The target is a urease accessory UreE-like protein from Chthoniobacter, possibly a single domain of it.

Target sequence: MELIYHALSEQPESLPVLRIPVERLTLAKRRWRGVAEDGQEFGFDLETPLADGAAVFQSEVAVYVLAQKYEPVLEVRTSECGVRNGGDAARLGWMIGNLHFQIEIVEDVVRVMDDPAVRQLFEREGIIYSACKRVFHPLSGGHRH

Starting antibody Fv, with heavy (H:) and light (L:) chains each numbered sequentially: VH: EVQLQESGPSLVKPSQTLSLTCSVTGDRVNKEEWSWIRKFPGNKLEYMGYIDYDGDTYYHPSLKSRISITRDTSKNQYYLQLNSVTTEDTATYYCASDKELVWGAGTTVTVSS VL: DIVLTQSPATLSVTPGDSVSLSCRASQSVSLHLHWYQQKSHESPRLLIKYATILDSGIPSRFSGSGSGTDFTLSINSVETEDFGMYFCQQSYSKPYTFGGGTKLEIK

The predicted pose of the binder on its target:
């Protein structure tokens, strides 16, 4: 098992990439274990959590990078889904935030974890959503304290 | 603009395996949910199953023992295999994008000896 | 499985008539109900998505209404190109299911 204390400062461009799959909530931790695609085991003991895609180890044959797993999400395309203007989009974000869920915004899509409370909110408000799986990178909350 | 095109044999003998290919343009087979749907001679439609962006599959319970959906991300294609076919599997087969609600042109497969 | 029941099975009309097609779900599908048109030897063409949203390029004489279990596709002033089969589909719960269809034919 290789021990990782920090990300690589530079990523070699000439070596094949092997991925270390990891759940989003595990990736947010400072201490965790992962297994790469080739079966190589890693132990993480970090000063700060690493980001999705970080390069963490280089062998003679490969560079190992973190690969956040896909997870169930709900998506609302604000141009089509009962959201006709900026006010409607702001209200959507406010309603989701009022339930204490984080969102990700990708172009005109609002993405949130797939949760019964969020489904119930959207159905009650007549908001059209798609259930799918994504690599989910929610916005950092401004909550520090 | 997602486009889908089915290809494969039009005639398959009973007890053999039906194999179809869906070629996708305008999107990636590892980014969305991609399905197979068939239309029987009575205009009845059946959702056969899907493959998701991460390779997970769903199969209709009535087909679960006989169906396999796979993909090749380098060719941007996904595939249907239906084992042990009978004349009751005679249908027009469609591939479809579940996100965009777009269907391929369809390919008619006859199961006959 | 969620059963979608379309009625009537056949509608015979004269061009210029206005018609309504029914789709009823065995349990709520919320707004996740879509309407397709299929002409002979063609693939299904999406008309209405999510109960009420007209798909791009579809004539405004088509409209959809309903939520939950009862849905309607309306065609205001049927044109000769509108004759064919119409299907509803739910995308609320797997497996996704389809209605048995309504044939719109010339009287």
């Amino acid at each position: 098992m290789e021990l990782i204390y920090h990300a690589l400062s530079e990523q070699p461009e000439s070596l094949p990439v092997l991925r270390i799959p990891v759940e989003r909530l595990t990736l947010a931790k400072r201490r965790w274990r992962g297994v790469a695609e080739d079966g190589q085991e890693f132990g993480f003991d970090l000063e700060t959590p690493l980001a999705d895609g970080a390069a963490v180890f280089q062998s003679e044959v490969a560079v190992y990078v973190l690969a956040q797993k896909y997870e169930p999400v709900l998506e609302v395309r604000t141009s089509e889904c009962g959201v006709r203007n900026g006010g409607d989009a702001a209200r959507l974000g406010w309603m989701i935030g009022n339930l204490h869920f984080q969102i990700e915004i990708v172009e005109d899509v609002v993405r949130v974890m797939d949760d019964p409370a969020v489904r119930q909110l959207f159905e009650r408000e007549g908001i059209i959503y798609s259930a799918c799986k994504r690599v989910f990178h929610p916005l950092s909350g401004g909550h520090r304290h | 603009e997602v486009q889908l095109q089915e290809s494969g044999p039009s005639l398959v003998k009973p007890s053999q395996t039906l194999s179809l290919t869906c070629s996708v343009t305008g999107d990636r087979v590892n980014k969305e949910e991609w399905s197979w749907i068939r239309k029987f001679p009575g205009n009845k439609l059946e959702y056969m199953g899907y493959i998701d962006y991460d390779g997970d599959t769903y199969y209709h319970p009535s087909l679960k023992s006989r169906i396999s959906i796979t993909r090749d991300t380098s060719k941007n294609q996904y595939y249907l295999q239906l084992n042990s076919v009978t004349t009751e599997d005679t249908a027009t087969y469609y591939c479809a994008s579940d996100k965009e609600l777009v269907w391929g042109a369809g390919t008619t497969v006859t199961v006959s000896s | 499985d969620i059963v979608l029941t379309q009625s009537p099975a056949t509608l015979s009309v004269t061009p210029g008539d206005s018609v309504s097609l029914s789709c009823r779900a065995s349990q709520s599908v919320s707004l996740h109900l879509h309407w397709y048109q299929q002409k002979s030897h063609e693939s299904p063409r999406l008309l209405i998505k999510y109960a009420t949203i007209l798909d791009s390029g579809i004539p405004s004489r088509f409209s959809g209404s309903g939520s939950g279990t009862d849905f309607t596709l309306s065609i205001n002033s049927v044109e000769t190109e509108d004759f064919g089969m119409y299907f509803c589909q739910q995308s609320y719960s797997k497996p996704y299911t389809f209605g048995g269809g309504t044939k719109l034919e010339i009287k």

All structures and effects on binding described here are computed predictions, not measurements.

Q: In CDR-L1, L:His32 lies against the target's Tyr129 and hydrogen-bonds to its backbone. What does L:H32T do?

A: The calculation disfavors it, and the starting antibody remains the working design. The variant has no reliably modelled complex. Threonine can form hydrogen bonds, but it is probably too short to reach the backbone and cover the tyrosine as histidine does.

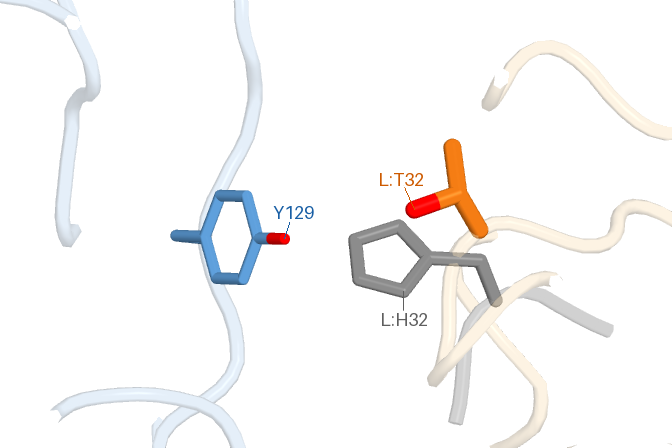
Close-up of L:H32T near the target's Tyr129, with the old side chain in gray, the new one in orange and target residues in blue. These views use one predicted model apiece and draw its polar contacts as dashes; some don't hold up in repeat predictions, and the text doesn't count them.

Q: H:Asp56, in CDR-H2, forms a salt bridge with the target's Lys133. How does H:D56F fare?

A: This change is expected to hurt and is dropped. The antibody can no longer be placed on the target with confidence. A likely reason is that phenylalanine takes away a charge partner for the lysine and puts a bulky, nonpolar ring in its place.

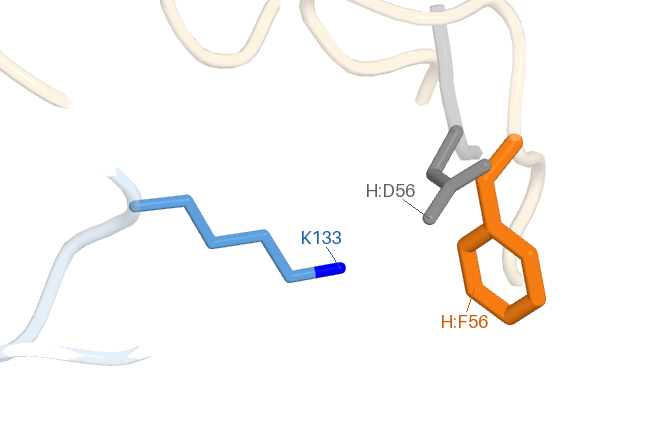
The H:D56F change beside the target's Lys133.

Q: L:Tyr50, in CDR-L2, rests on the target's Ile128 and hydrogen-bonds to Ser130. What happens with L:Y50W?

A: Predicted binding is about the same, so tyrosine stays. Tryptophan still covers Ile128 but makes no hydrogen bond to Ser130. This suggests that a broad ring against the isoleucine matters more than the hydroxyl.

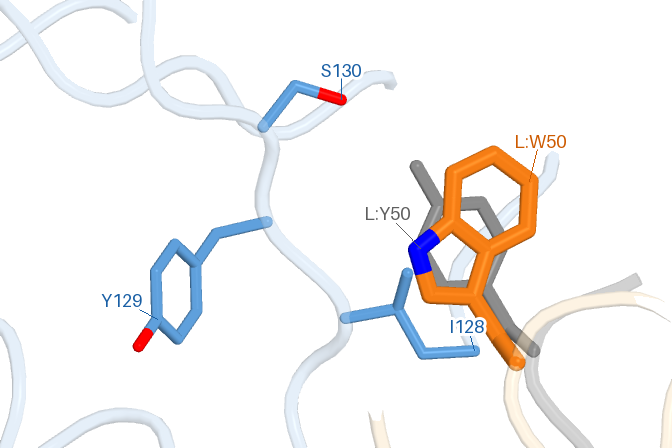
L:Y50W with target residues Ile128, Tyr129 and Ser130.

Q: What comes of L:H32L, another change to the histidine that touches the side of the target's Tyr129 and bonds to its backbone?

A: Leucine is disfavored by the calculation and is not kept. No dependable binding arrangement emerges. Since neither a small polar residue nor a larger hydrophobic one substitutes, the site may need histidine's combination of a flat ring and a hydrogen-bonding nitrogen.

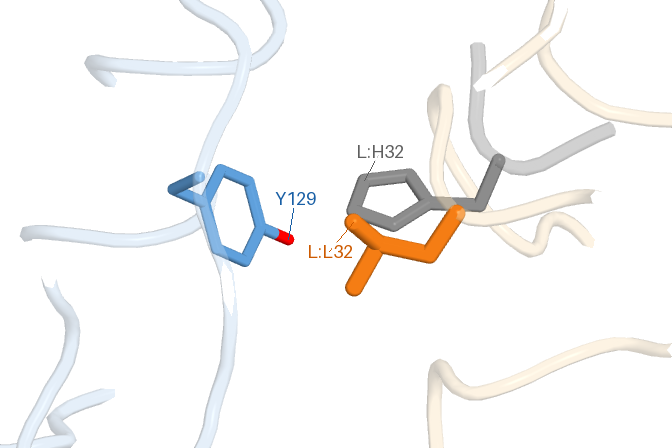
L:H32L next to the target's Tyr129.

Q: Next door in CDR-L1, L:Leu31 sits against Gly126 in a target loop. What is the effect of L:L31I?

A: It is expected to hurt, and leucine stays. The model gives no trustworthy position for the antibody. Isoleucine is the same size as leucine but branches closer to the backbone, which may spoil a close fit against glycine or shift the CDR loop.

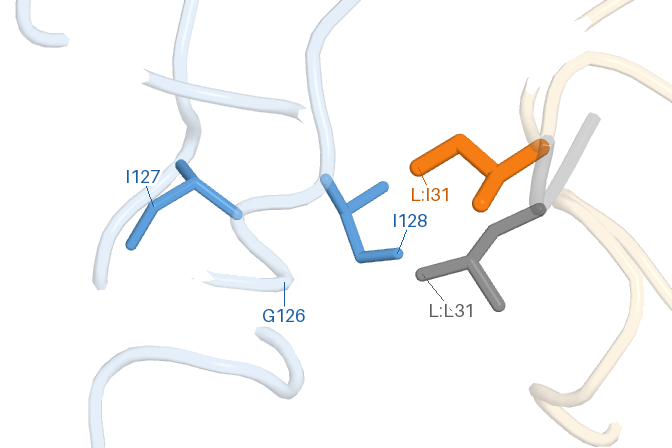
L:L31I alongside the target's Gly126, Ile127 and Ile128.

Q: H:Glu32, in CDR-H1, makes a salt bridge with the target's Arg134, while L:Tyr50 contacts Ile128 and Ser130. How do H:E32G and L:Y50F perform together?

A: The calculation disfavors the pair, and neither is adopted. The modelled complex is too uncertain to read contacts from. Glycine removes a charge and may loosen the loop, while phenylalanine removes a hydroxyl. Tryptophan's tolerance at L:50 casts some suspicion on the glycine, but this variant cannot separate the two.

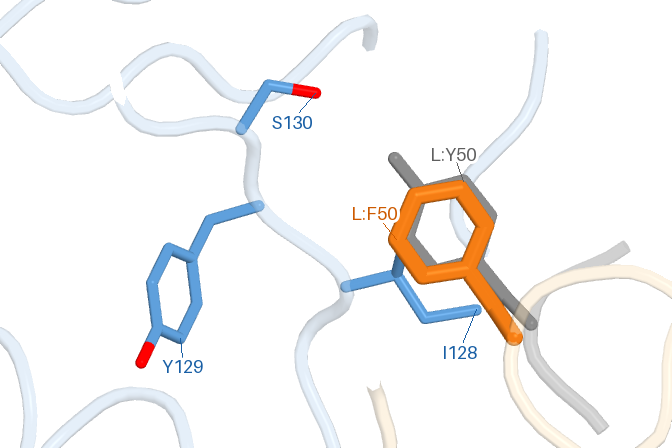
The L:Y50F change with the target's Ile128, Tyr129 and Ser130.

Q: H:Leu101, in CDR-H3, has no consistent target contact. L:Tyr92, in CDR-L3, leans on and hydrogen-bonds to Glu123 in a target helix. What follows from combining H:L101P and L:Y92E?

A: Together they are expected to hurt, so both are discarded. No convincing complex is predicted. The new glutamate could repel Glu123, and proline could distort CDR-H3. Either or both may be responsible.

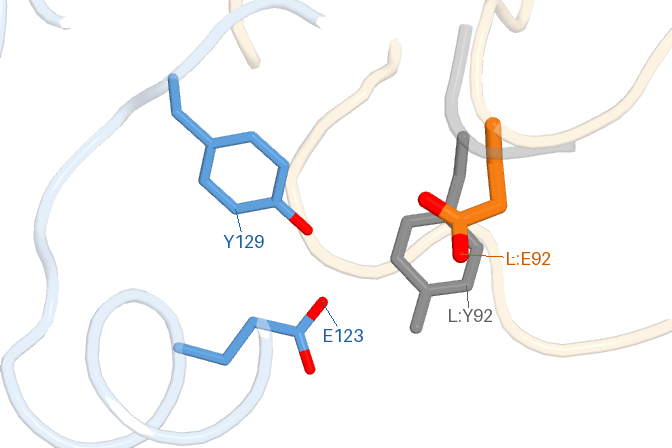
L:Y92E near the target's Glu123 and Tyr129.

Q: How does the single change L:Y92R compare, replacing the same tyrosine that touches and hydrogen-bonds to the target's Glu123?

A: It is favored by the calculation and enters the working design. L:Arg92 still lies along Glu123 and now forms a salt bridge with it. That attraction seems to outweigh both the nearby positive charge of the target's Arg119 and the loss of contact between L:Ile53 and the target's Ile128.

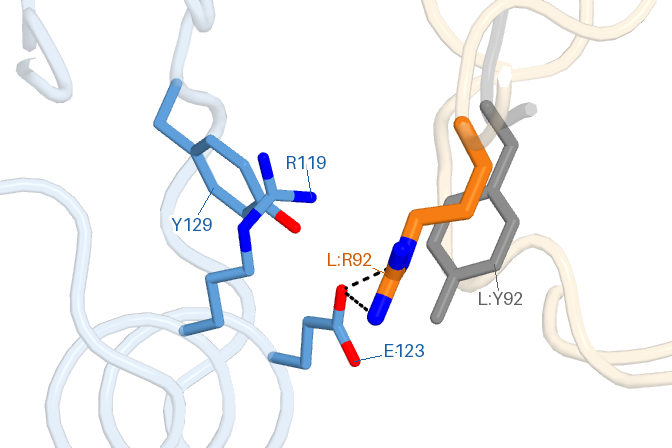
L:Y92R among target residues Arg119, Glu123 and Tyr129.

Q: In the updated working design, L:Tyr50 still rests on the target's Ile128. What does L:Y50S do?

A: Serine is expected to hurt badly, and tyrosine is retained. The prediction cannot settle on a binding position. Serine offers a hydroxyl without a ring, whereas the tolerated tryptophan offers a ring without a hydroxyl. The comparison points to bulky coverage of Ile128 as this position's main job.

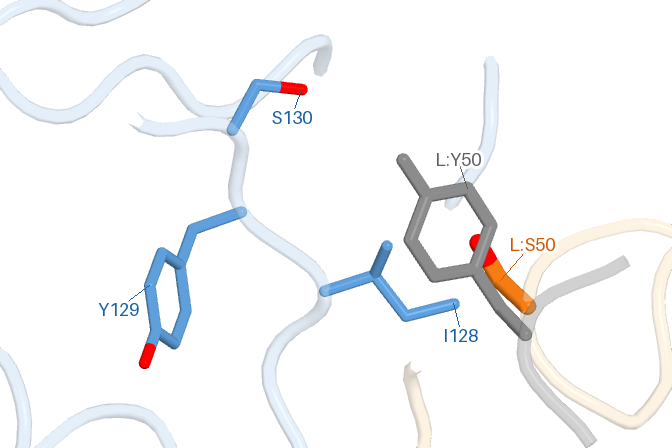
L:Y50S facing the target's Ile128, Tyr129 and Ser130.

Q: H:Lys99, in CDR-H3, sits close to the like-charged Arg77 of the target. What is the result of H:K99D?

A: The computed outcome is essentially unchanged, and the variant is set aside. H:Asp99 only grazes the target's Ala131 and Cys132. H:Asp52 gains a salt bridge with Lys133, but the target's Arg134 loses its salt bridge to H:Glu32 and its backbone hydrogen bond to H:Tyr53. These losses may cancel the gain and the relief from repulsion.

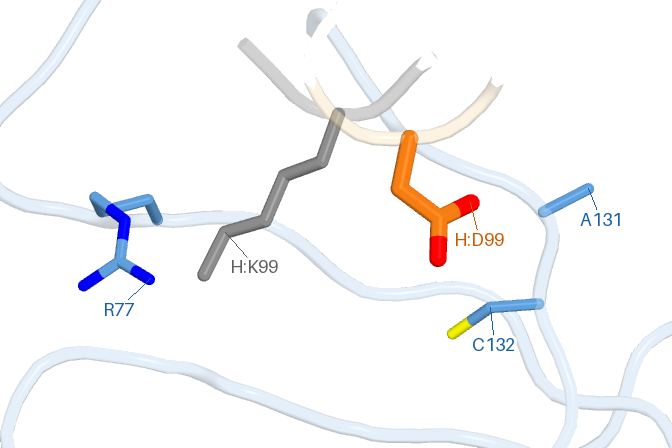
H:K99D with the target's Arg77, Ala131 and Cys132.

Q: How does H:K99E fare at that same lysine near the target's Arg77?

A: The calculation favors glutamate, which joins L:Arg92 in the working design. H:Glu99 forms a salt bridge with the target's Arg134, while H:Glu32 loses its own. H:Tyr53 trades its hydrogen bond to the Arg134 backbone for another to the same residue. Salt bridges also appear between H:Asp52 and the target's Lys133, and between framework residue L:Lys49 and the target's Glu80. Aspartate reversed the charge too, so the difference probably lies in glutamate's extra methylene, which lets it reach Arg134.

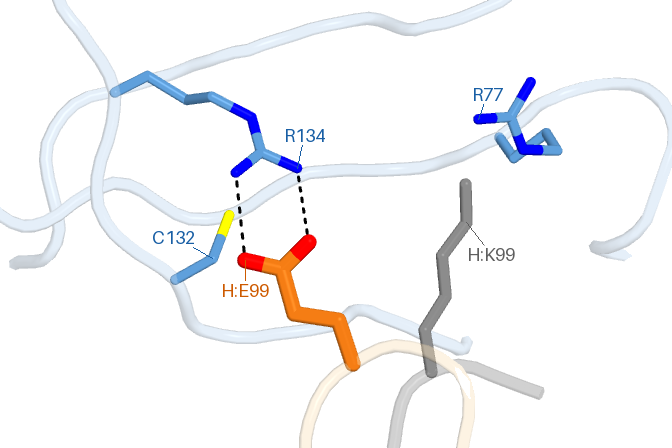
H:K99E amid the target's Arg77, Cys132 and Arg134.

Q: L:Lys94, in CDR-L3, makes no lasting contact with the target. What happens with L:K94V?

A: The calculation is indifferent, and lysine stays. Valine does not engage the target either, which fits a position outside the binding surface. The hydrogen bond from H:Tyr53 to the target's Arg134 disappears with little apparent cost.

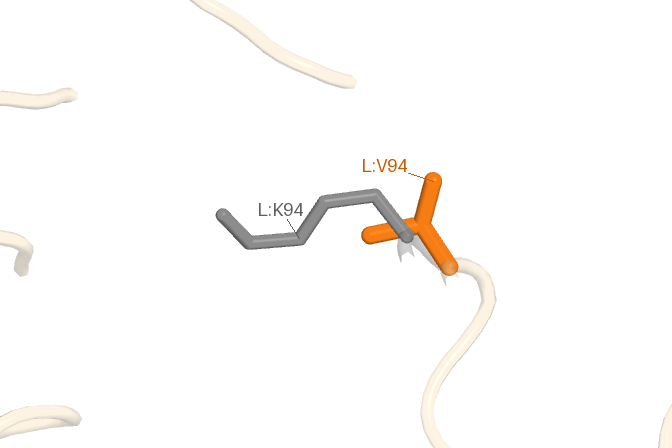
Close-up of L:K94V, with no target residue near enough to be drawn.

Q: Neither H:Glu32 nor L:Asp55, in CDR-L2, has a steady target contact in the working design. What do H:E32D and L:D55H do together?

A: The pair is strongly favored by the calculation, and both are carried forward. Neither new side chain touches the target consistently. Elsewhere, H:Tyr53 gains contact with the target's Cys132 and gives up its hydrogen bond to Arg134. These contacts do not explain so large a gain. Effects on loop shape or overall charge are possible, and neither change can be credited alone.

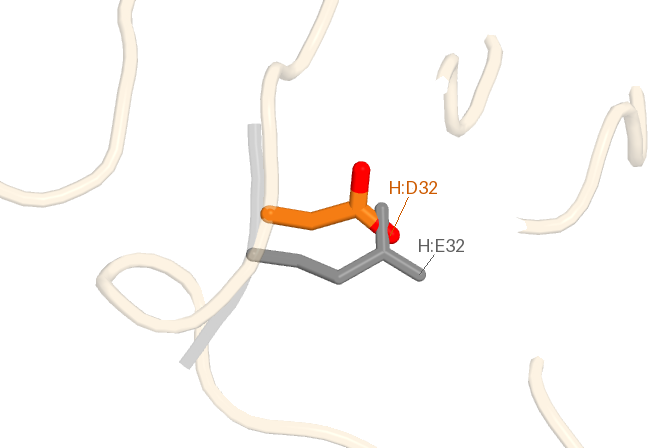
Close-up of H:E32D, which has no target residue close enough to show.

Q: L:Ser30, in CDR-L1, lies against the target's Glu123. What is the effect of L:S30A?

A: It is expected neither to help nor to hurt appreciably, so serine is kept. Alanine makes the same contact with Glu123, suggesting that a small side chain suffices and the hydroxyl adds little.

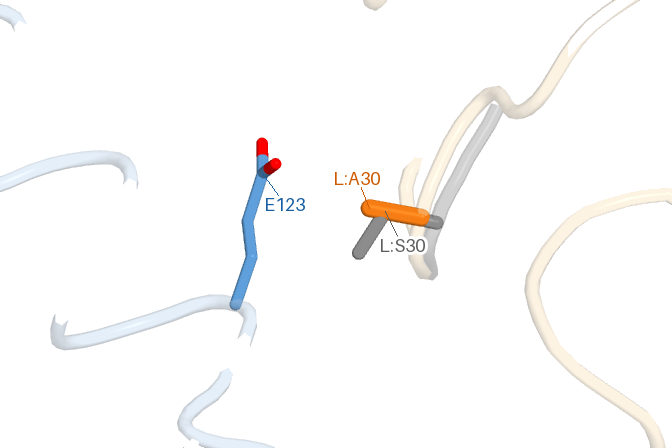
L:S30A beside the target's Glu123.

The best design overall carries H:E32D, H:K99E, L:D55H and L:Y92R. The calculation favors it by a wide margin over the starting antibody and models its interface with confidence.

Final sequence: VH: EVQLQESGPSLVKPSQTLSLTCSVTGDRVNKDEWSWIRKFPGNKLEYMGYIDYDGDTYYHPSLKSRISITRDTSKNQYYLQLNSVTTEDTATYYCASDEELVWGAGTTVTVSS VL: DIVLTQSPATLSVTPGDSVSLSCRASQSVSLHLHWYQQKSHESPRLLIKYATILHSGIPSRFSGSGSGTDFTLSINSVETEDFGMYFCQQSRSKPYTFGGGTKLEIK

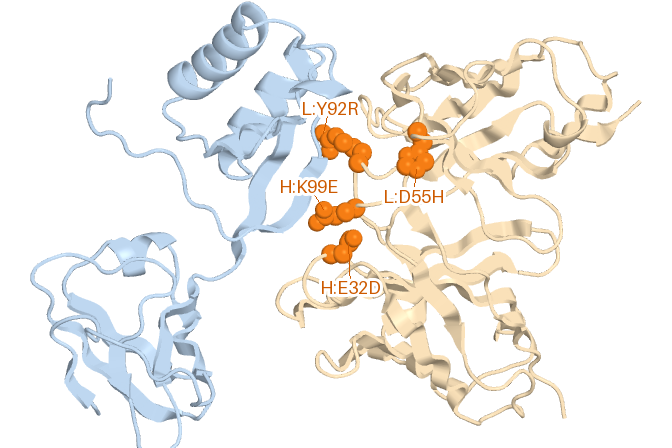
The whole final complex, with the target in pale blue, the binder in pale orange and the side chains that differ from the start as orange spheres.

For this target, the predictions favor acidic heavy-chain residues facing a basic strand. H:Asp52, H:Asp54 and H:Asp56 surround the target's Lys133, and H:99 does best with a glutamate long enough to reach Arg134. H:Tyr53 adds a ring against the target's Tyr70, Cys132 and Lys133. On the light chain, positive charges meet acidic helix residues, with L:Arg92 at Glu123 and L:Lys49 at Glu80.

Along the target's loop, the predictions favor a close fit: leucine at L:31 against Gly126, histidine at L:32 against Tyr129, and a large aromatic at L:50 over Ile128, with L:Ile53 alongside. L:30 accepts serine or alanine, and L:94 lysine or valine. H:Asp32 and L:His55 are worth keeping as a pair, though their predicted benefit is unexplained. The calculations argue against shrinking L:50 to serine, putting threonine or leucine at L:32, using isoleucine at L:31, or trading the charge at H:56 for a nonpolar ring.